The starting design was a nanobody (VHH) modelled against 2-C-methyl-D-erythritol 2,4-cyclodiphosphate synthase. Structures and outcomes alike were computed, so every statement about binding is a prediction. Residues are numbered sequentially along each chain, not by an antibody scheme.

Target sequence: MIRIGQSTDIHQLVIGRKCMLGGIEIPHEKGLLGHSDADVLLHVVGEAILGALGLGDLGDHFADTNSAYKDLNSATIVQYAVNLMKKKGYHIGNIDTIILCQAPKISPYKREIKDNIALLLEVSAEDVNIKATTGENLGFIGRGEGIMAQAAVLLVKNSI

Starting nanobody: EVQLAESGGGLVEPGGSLRLSCAASGRDVEIYLMGWGRQAPGKQRELVATILDSGFTHYVDSVKGRFTISRDNAKNTVYLQMNSLKPEDTAVYYCNALYIDSSNRLTSSWGQGTQVTVSS

A model of the two together, with the target as the first chain:
């Protein structure tokens, strides 16, 4: 028994914020706007898992009508999704991700991001893939106005 | 639904310690996440520590190394051990829980709060 989930999200880049991606701080003059650490990659990782479980999106779990959790740390969001996955009797087969980012360059940080996501998901780093691409100087990605992240996850039903 | 009762607040000198506790009633529900928020005068409420039912914790930077959150899942009780308290820790501290309610909806509840005052 297998299930798939996916997520796409965009966070704005602004001066005065740290650029957190996959739990890793990437040095840059701008960082991601949002509550807490605003880590768009971790958000799509968590949301993809929720989607594979048929449990909706982050808004369904952490909507602003429940304002206590608008400031929730992104690693906690991922761990929450992993806990729900375990309770439903699934484990991660693999996860693939894409970061669409004109600047900063992502390539030097891919290994650290991969290892940190694998730690949070409790999987082998071999089951986590990090891809990065630019906006080709086009659109809001190309103008450095935001970073887009995407994730696709495969869940596998536990044997017993 | 889930009702939260905080205790352990009070007046303490800088460098002192307090231990907050919060019991959640409503045992027919599964509580996924518990936490502590605080609201200082003139400020918005902020989460300072959270703990999942798995034991995974997170702390804001201003309290790391000084505060420890823990949880007894059997009693649906969360604790906050606050050490090395500073005047800037003065706030009303609120317990929070994230759970599935009787209508099968994901919901959160806040307690009524307990005052912590750090002053000489």
């Amino acid at each position: 028994m297998i299930r798939i989930g996916q997520s796409t999200d965009i966070h704005q880049l602004v001066i005065g914020r740290k650029c957190m991606l996959g739990g890793i701080e990437i040095p840059h003059e701008k960082g991601l706007l949002g509550h807490s650490d605003a880590d768009v990659l971790l958000h799509v990782v968590g949301e993809a898992i929720l989607g594979a479980l048929g449990l909706g999106d982050l808004g369904d779990h952490f909507a602003d009508t429940n304002s206590a959790y608008k400031d929730l740390n992104s690693a906690t969001i991922v761990q929450y999704a992993v806990n729900l996955m375990k309770k439903k009797g699934y484990h991660i087969g693999n996860i693939d991700t894409i970061i669409l980012c004109q600047a900063p360059k992502i390539s030097p940080y891919k290994r650290e991001i991969k290892d940190n996501i694998a730690l949070l998901l409790e999987v082998s780093a071999e089951d986590v893939n990090i891809k990065a691409t630019t906006g080709e100087n086009l659109g809001f990605i190309g103008r450095g106005e935001g970073i887009m992240a995407q994730a696709a996850v495969l869940l596998v039903k536990n044997s017993i | 639904e889930v009702q939260l009762a905080e205790s352990g607040g009070g007046l303490v000198e800088p460098g002192g310690s307090l231990r907050l506790s919060c019991a959640a009633s409503g045992r027919d529900v599964e509580i996924y996440l518990m936490g502590w928020g605080r609201q200082a005068p003139g400020k918005q409420r902020e989460l300072v520590a959270t703990i999942l039912d798995s034991g995974f914790t997170h702390y804001v930077d201003s309290v790391k190394g000084r505060f420890t959150i823990s949880r007894d899942n059997a009693k649906n009780t969360v604790y906050l051990q606050m050490n090395s308290l500073k005047p800037e820790d003065t706030a009303v501290y609120y317990c929070n829980a994230l759970y599935i309610d009787s209508s099968n909806r994901l919901t959160s509840s806040w307690g009524q709060g307990t005052q912590v005052t750090v002053s000489s």

The binder lay across a helix and a neighboring loop. Its CDR2 residues L52 and F56 covered the target's T76 and Q79, H58 hydrogen-bonded to target N73, and E30 and D53 formed salt bridges with target K87. Binder L33, L47, N96, L98 and S108 gathered around Y69 in the target loop.

## Candidate 1: L98→I

For the L98→I variant, predicted affinity declined. In CDR3, leucine had touched the target's Y69 and Y80, whereas isoleucine reached only Y69. Branching closer to the backbone probably suited this gap between aromatic rings less well. L98 was retained.

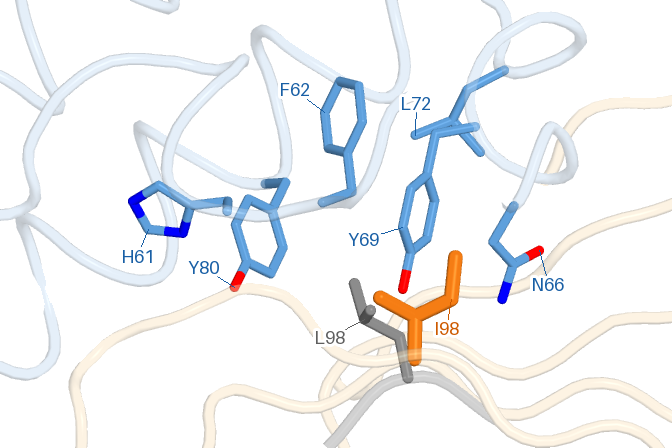
L98→I near target F62, Y69 and Y80, with the old side chain gray, the new one orange and target residues blue. Throughout, dashed lines are the polar contacts of just the one model drawn; the text follows the consensus of the predictions, so the two can differ.

## Candidate 2: Y32→P + L33→F + F56→W

With Y32→P + L33→F + F56→W adopted, the target was predicted to be held more tightly. In CDR1, proline kept only L84 of the tyrosine's target partners Y80, L84 and K87. Phenylalanine at 33 traded target Y69 for F62 and Y80 while keeping L72, plausibly filling an aromatic patch better. W56 in CDR2 covered target A75, T76 and Q79 as before. No single replacement could be credited, and all three were carried forward.

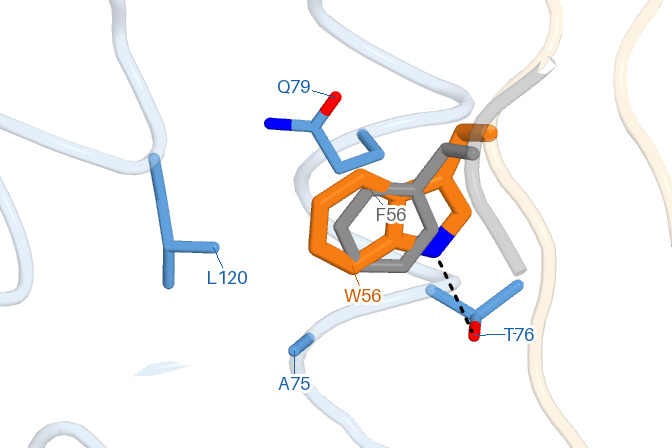
F56→W beside target A75, T76 and Q79.

## Candidate 3: E30→D + L52→V

The computed verdict on E30→D + L52→V was strongly unfavorable. Aspartate in CDR1 preserved the salt bridge to target K87, but the shorter valine in CDR2 exchanged target Y80 for N83. Binder P32 also left target L84, and D53 lost a hydrogen bond to target N83. Poorer coverage of the helix may have been responsible, and the pair was dropped.

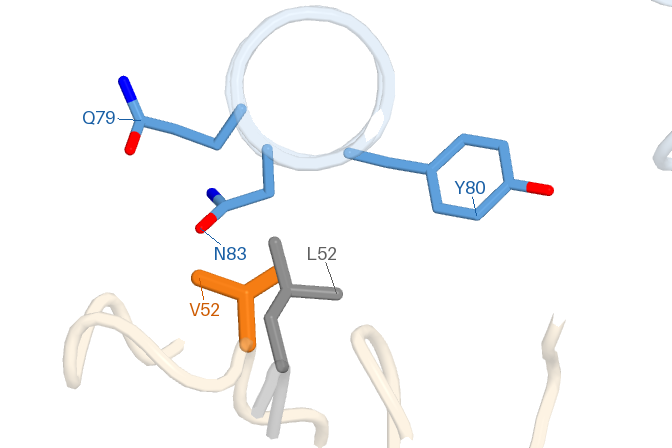
L52→V beside target Q79, Y80 and N83.

## Candidate 4: T50→Y + N96→M

Compared with the best design so far, T50→Y + N96→M produced much looser predicted binding. Tyrosine in CDR2 pressed against target L72 and T76, which threonine had only grazed. Methionine in CDR3 met target A68 but gave up asparagine's hydrogen bond to Y69, and binder L47 and S108 lost that tyrosine too. The added bulk apparently did not offset the disruption around it. Neither replacement was kept.

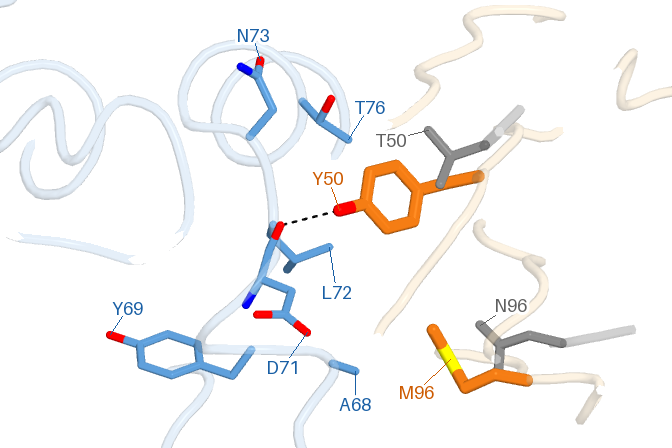
T50→Y + N96→M among target A68, Y69, L72 and T76.

## Candidate 5: F33→I + W56→L

For F33→I + W56→L, predicted affinity fell sharply, and the binder could not be placed reliably. The pair removed one aromatic side chain from target F62, L72 and Y80 and another from A75, T76 and Q79. Smaller aliphatic groups may have covered these surfaces too sparsely. Both were discarded.

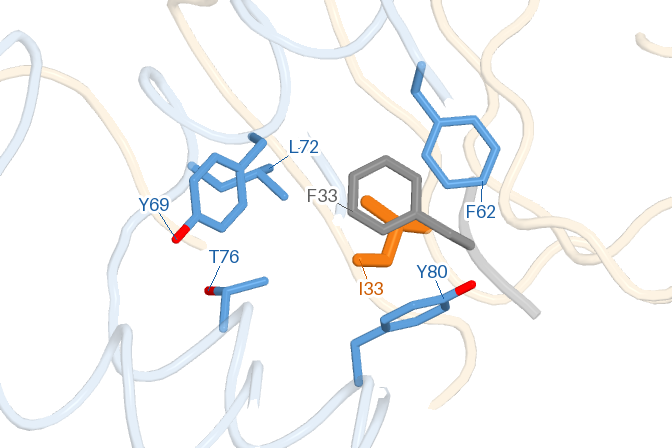
F33→I near target F62, L72 and Y80.

## Candidate 6: F33→P

With F33→P alone, the target was expected to be held far more weakly. No dependable binding geometry emerged. Proline probably could not reach across target F62, L72 and Y80, and a second consecutive proline may have distorted CDR1. F33 stayed.

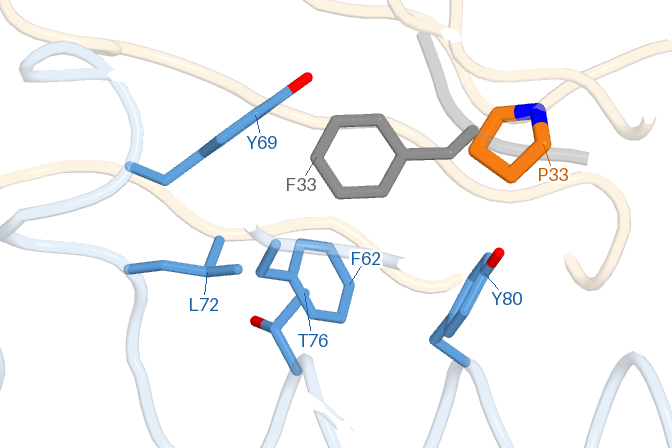
F33→P, laid onto the earlier design's pose, near target F62, L72 and Y80.

## Candidate 7: F33→L + T50→S

The modelled verdict on F33→L + T50→S was heavily unfavorable. The restored leucine touched target L72 but missed F62 and Y80, while serine, like threonine, only brushed target L72 and T76. Framework contacts with the target loop also disappeared, including Q44's hydrogen bond to target K70. The result was consistent with a preference for phenylalanine at 33, although serine could have contributed. The pair was dropped.

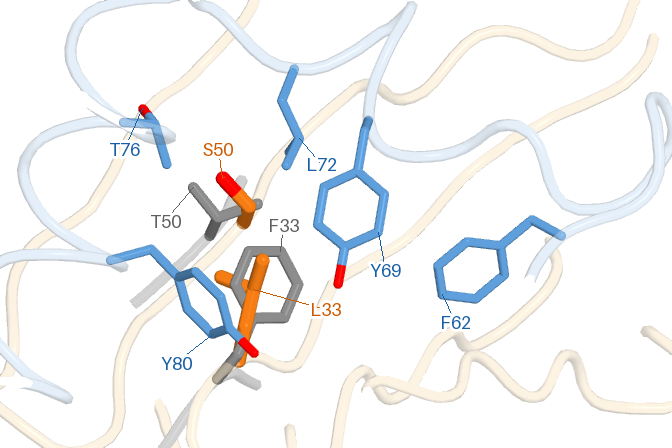
F33→L + T50→S near target F62, L72, T76 and Y80.

## Candidate 8: L52→G + D53→Q

Against the best design so far, L52→G + D53→Q gave far looser predicted binding, with no trustworthy placement. Glycine removed the side chain that had rested on target Q79 and Y80. Neutral glutamine could not reproduce the salt bridge to target K87 made by aspartate, which had also hydrogen-bonded to N83. Either loss could have mattered, and both original residues were retained.

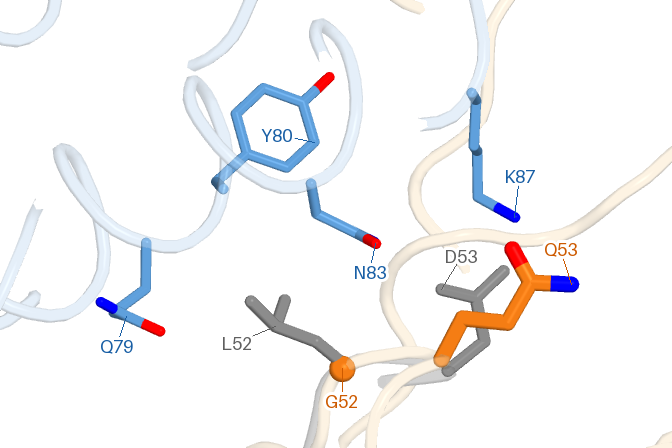
L52→G + D53→Q, laid onto the earlier design's pose, beside target Q79, Y80, N83 and K87.

## Candidate 9: F33→H + N96→M

For F33→H + N96→M, computed affinity dropped steeply, and the binder's position was uncertain. Histidine offered a more polar ring to the hydrophobic patch of target F62, L72 and Y80, and methionine again removed the hydrogen-bonding partner of target Y69. Their effects could not be separated, and neither was kept.

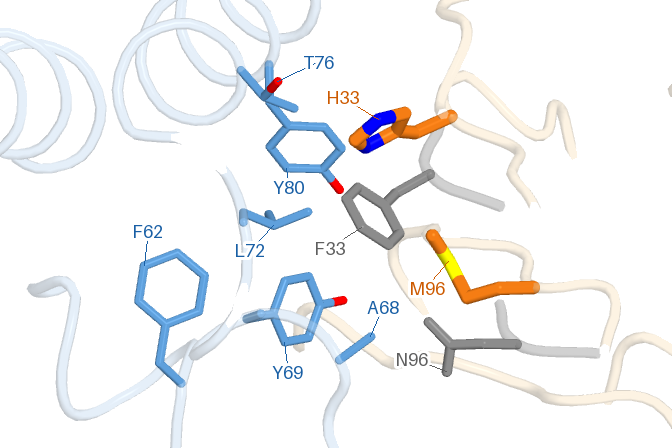
F33→H + N96→M among target F62, Y69, L72 and Y80.

## Candidate 10: H58→R

With H58→R, the predicted hold on the target was much weaker. Histidine in CDR2 had lain against target N73, whereas the arginine variant yielded no reliable complex. Its length or positive charge may have fitted this site poorly. It was not adopted.

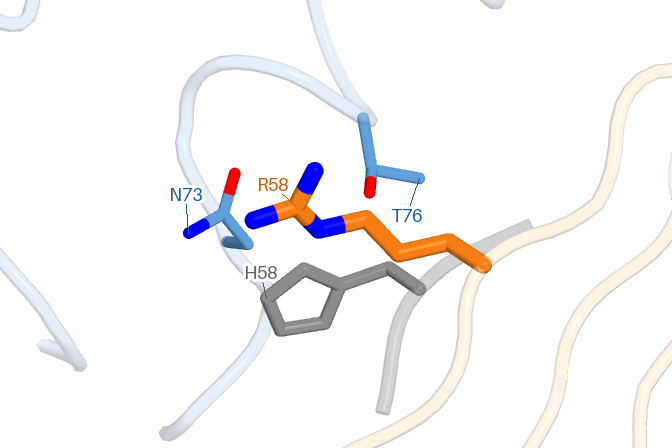
H58→R beside target N73 and T76.

## Candidate 11: H58→D

The computed verdict on H58→D was favorable. Aspartate kept histidine's contact with target N73 and added hydrogen bonds to both N73 and T76. A short carboxylate appeared well placed to accept bonds from these polar residues at the start of the helix. The replacement joined the best design so far.

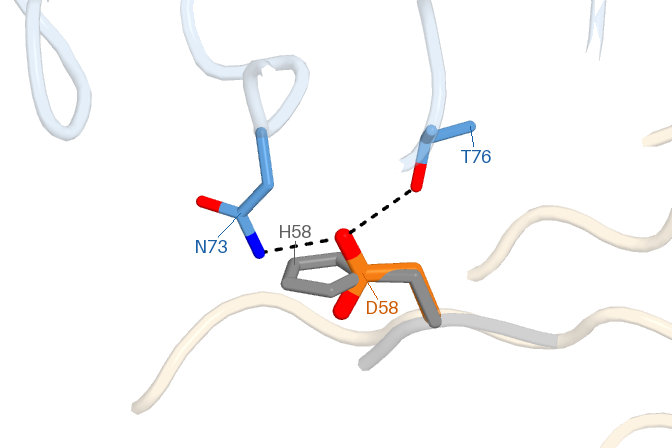
H58→D beside target N73 and T76.

## Candidate 12: W56→Y + I100→Y

Relative to the best design so far, W56→Y + I100→Y produced tighter predicted binding. Y56 stayed against target T76 and Q79 but lost tryptophan's A75 contact and T76 hydrogen bond. In CDR3, isoleucine had rested on target L55, while Y100 only skimmed L55 and H61. These thinner contacts did not explain the gain. Both replacements were carried forward.

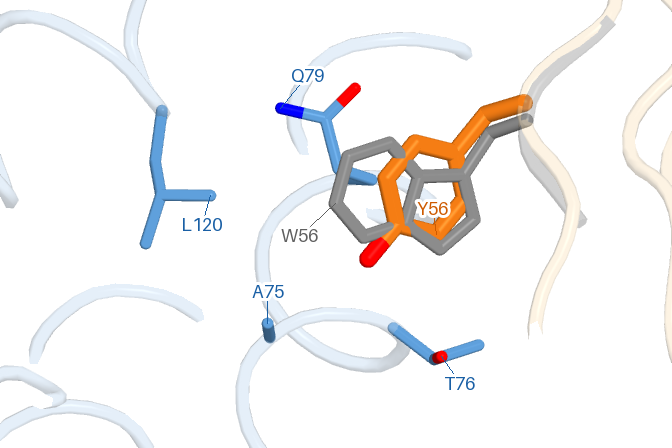
W56→Y beside target A75, T76 and Q79.

## Candidate 13: Y100→F + S108→D

For Y100→F + S108→D, predicted affinity declined greatly, and the binder adopted a different pose. F100 moved from the edge of the interface onto target F62, L72, T76 and Y80. D108 formed a salt bridge with target K87 in place of serine's hydrogen bond to Y69. These contacts belonged to a rearranged interface and were not simply additions to the old one. The pair was discarded.

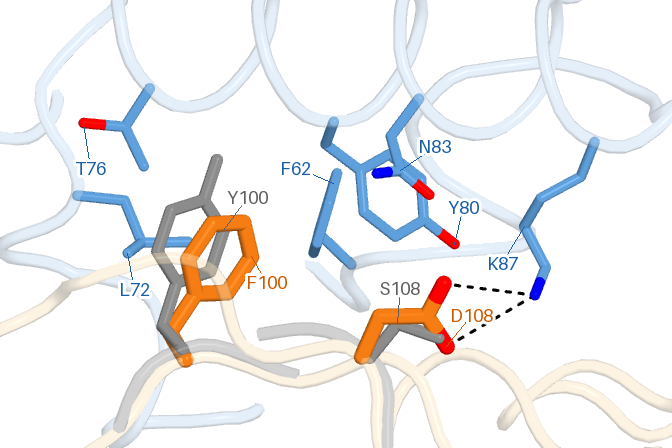
Y100→F + S108→D, with the old binder laid onto the new pose, near target F62, L72, Y80 and K87.

## Candidate 14: S54→A

With S54→A, the target was predicted to be held far more weakly. Both serine and alanine at this CDR2 position made only marginal contact with target N83, and binder L52 and Y100 even gained contacts. The interface did not account for the decline, although the hydroxyl may have supported the loop's shape. S54 was retained.

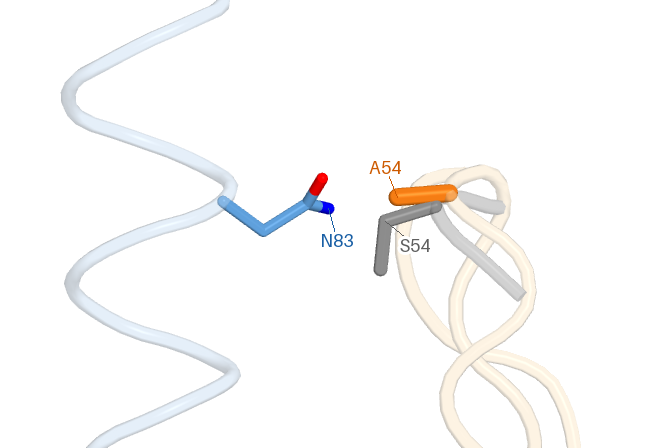
S54→A beside target N83.

## Candidate 15: D58→E + L98→S

The modelled verdict on D58→E + L98→S was strongly unfavorable. The longer glutamate still touched target N73 but lost both hydrogen bonds, suggesting that charge alone was insufficient. Serine hydrogen-bonded to target Y69 but vacated F62 and Y80, and binder P32 and F33 also lost contacts with the helix. Either replacement could have driven the decline, and neither was kept.

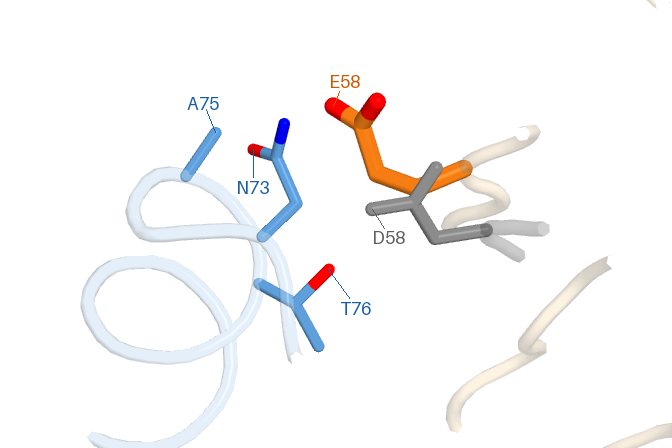
D58→E near target N73, A75 and T76.

## Final design

Candidate 12 was the best overall, with a confidently modelled interface and far better predicted binding than the start. It carried Y32→P + L33→F + F56→Y + H58→D + I100→Y.

Final nanobody: EVQLAESGGGLVEPGGSLRLSCAASGRDVEIPFMGWGRQAPGKQRELVATILDSGYTDYVDSVKGRFTISRDNAKNTVYLQMNSLKPEDTAVYYCNALYYDSSNRLTSSWGQGTQVTVSS

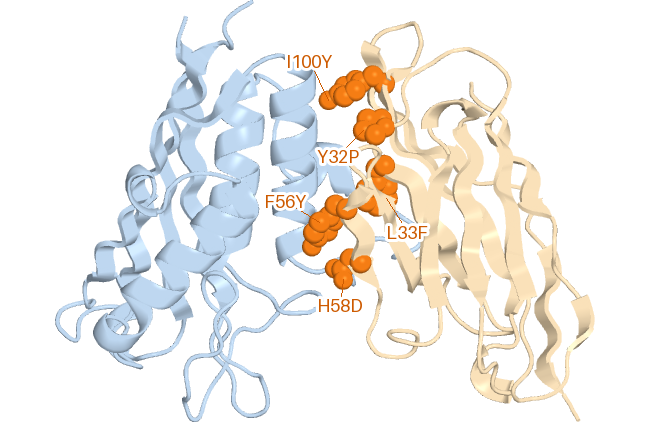
The final complex, with the target pale blue, the binder pale orange and side chains that differ from the start as orange spheres.

The predictions favored a hydrophobic center, with binder F33 and L98 against the target's F62 and Y80, and F33 also reaching Y69 and L72. Along the helix, they favored leucine at binder position 52, an aromatic ring at 56 over target T76 and Q79, and aspartate at 58 bonding to target N73 and T76, the only gain traced to a single replacement. The best design also kept acidic E30 and D53 at target K87, and hydrogen bonds from N96 and S108 to target Y69.

Binder replacements disfavored on their own were proline at 33, alanine at 54, arginine at 58 and isoleucine at 98. Combinations that shrank residue 33 or 52, changed T50, lengthened D58 or removed a hydrogen bond to target Y69 were also predicted to weaken binding. Overall, the models favored covering the target's aromatic patch and surrounding it with polar side chains of the appropriate length.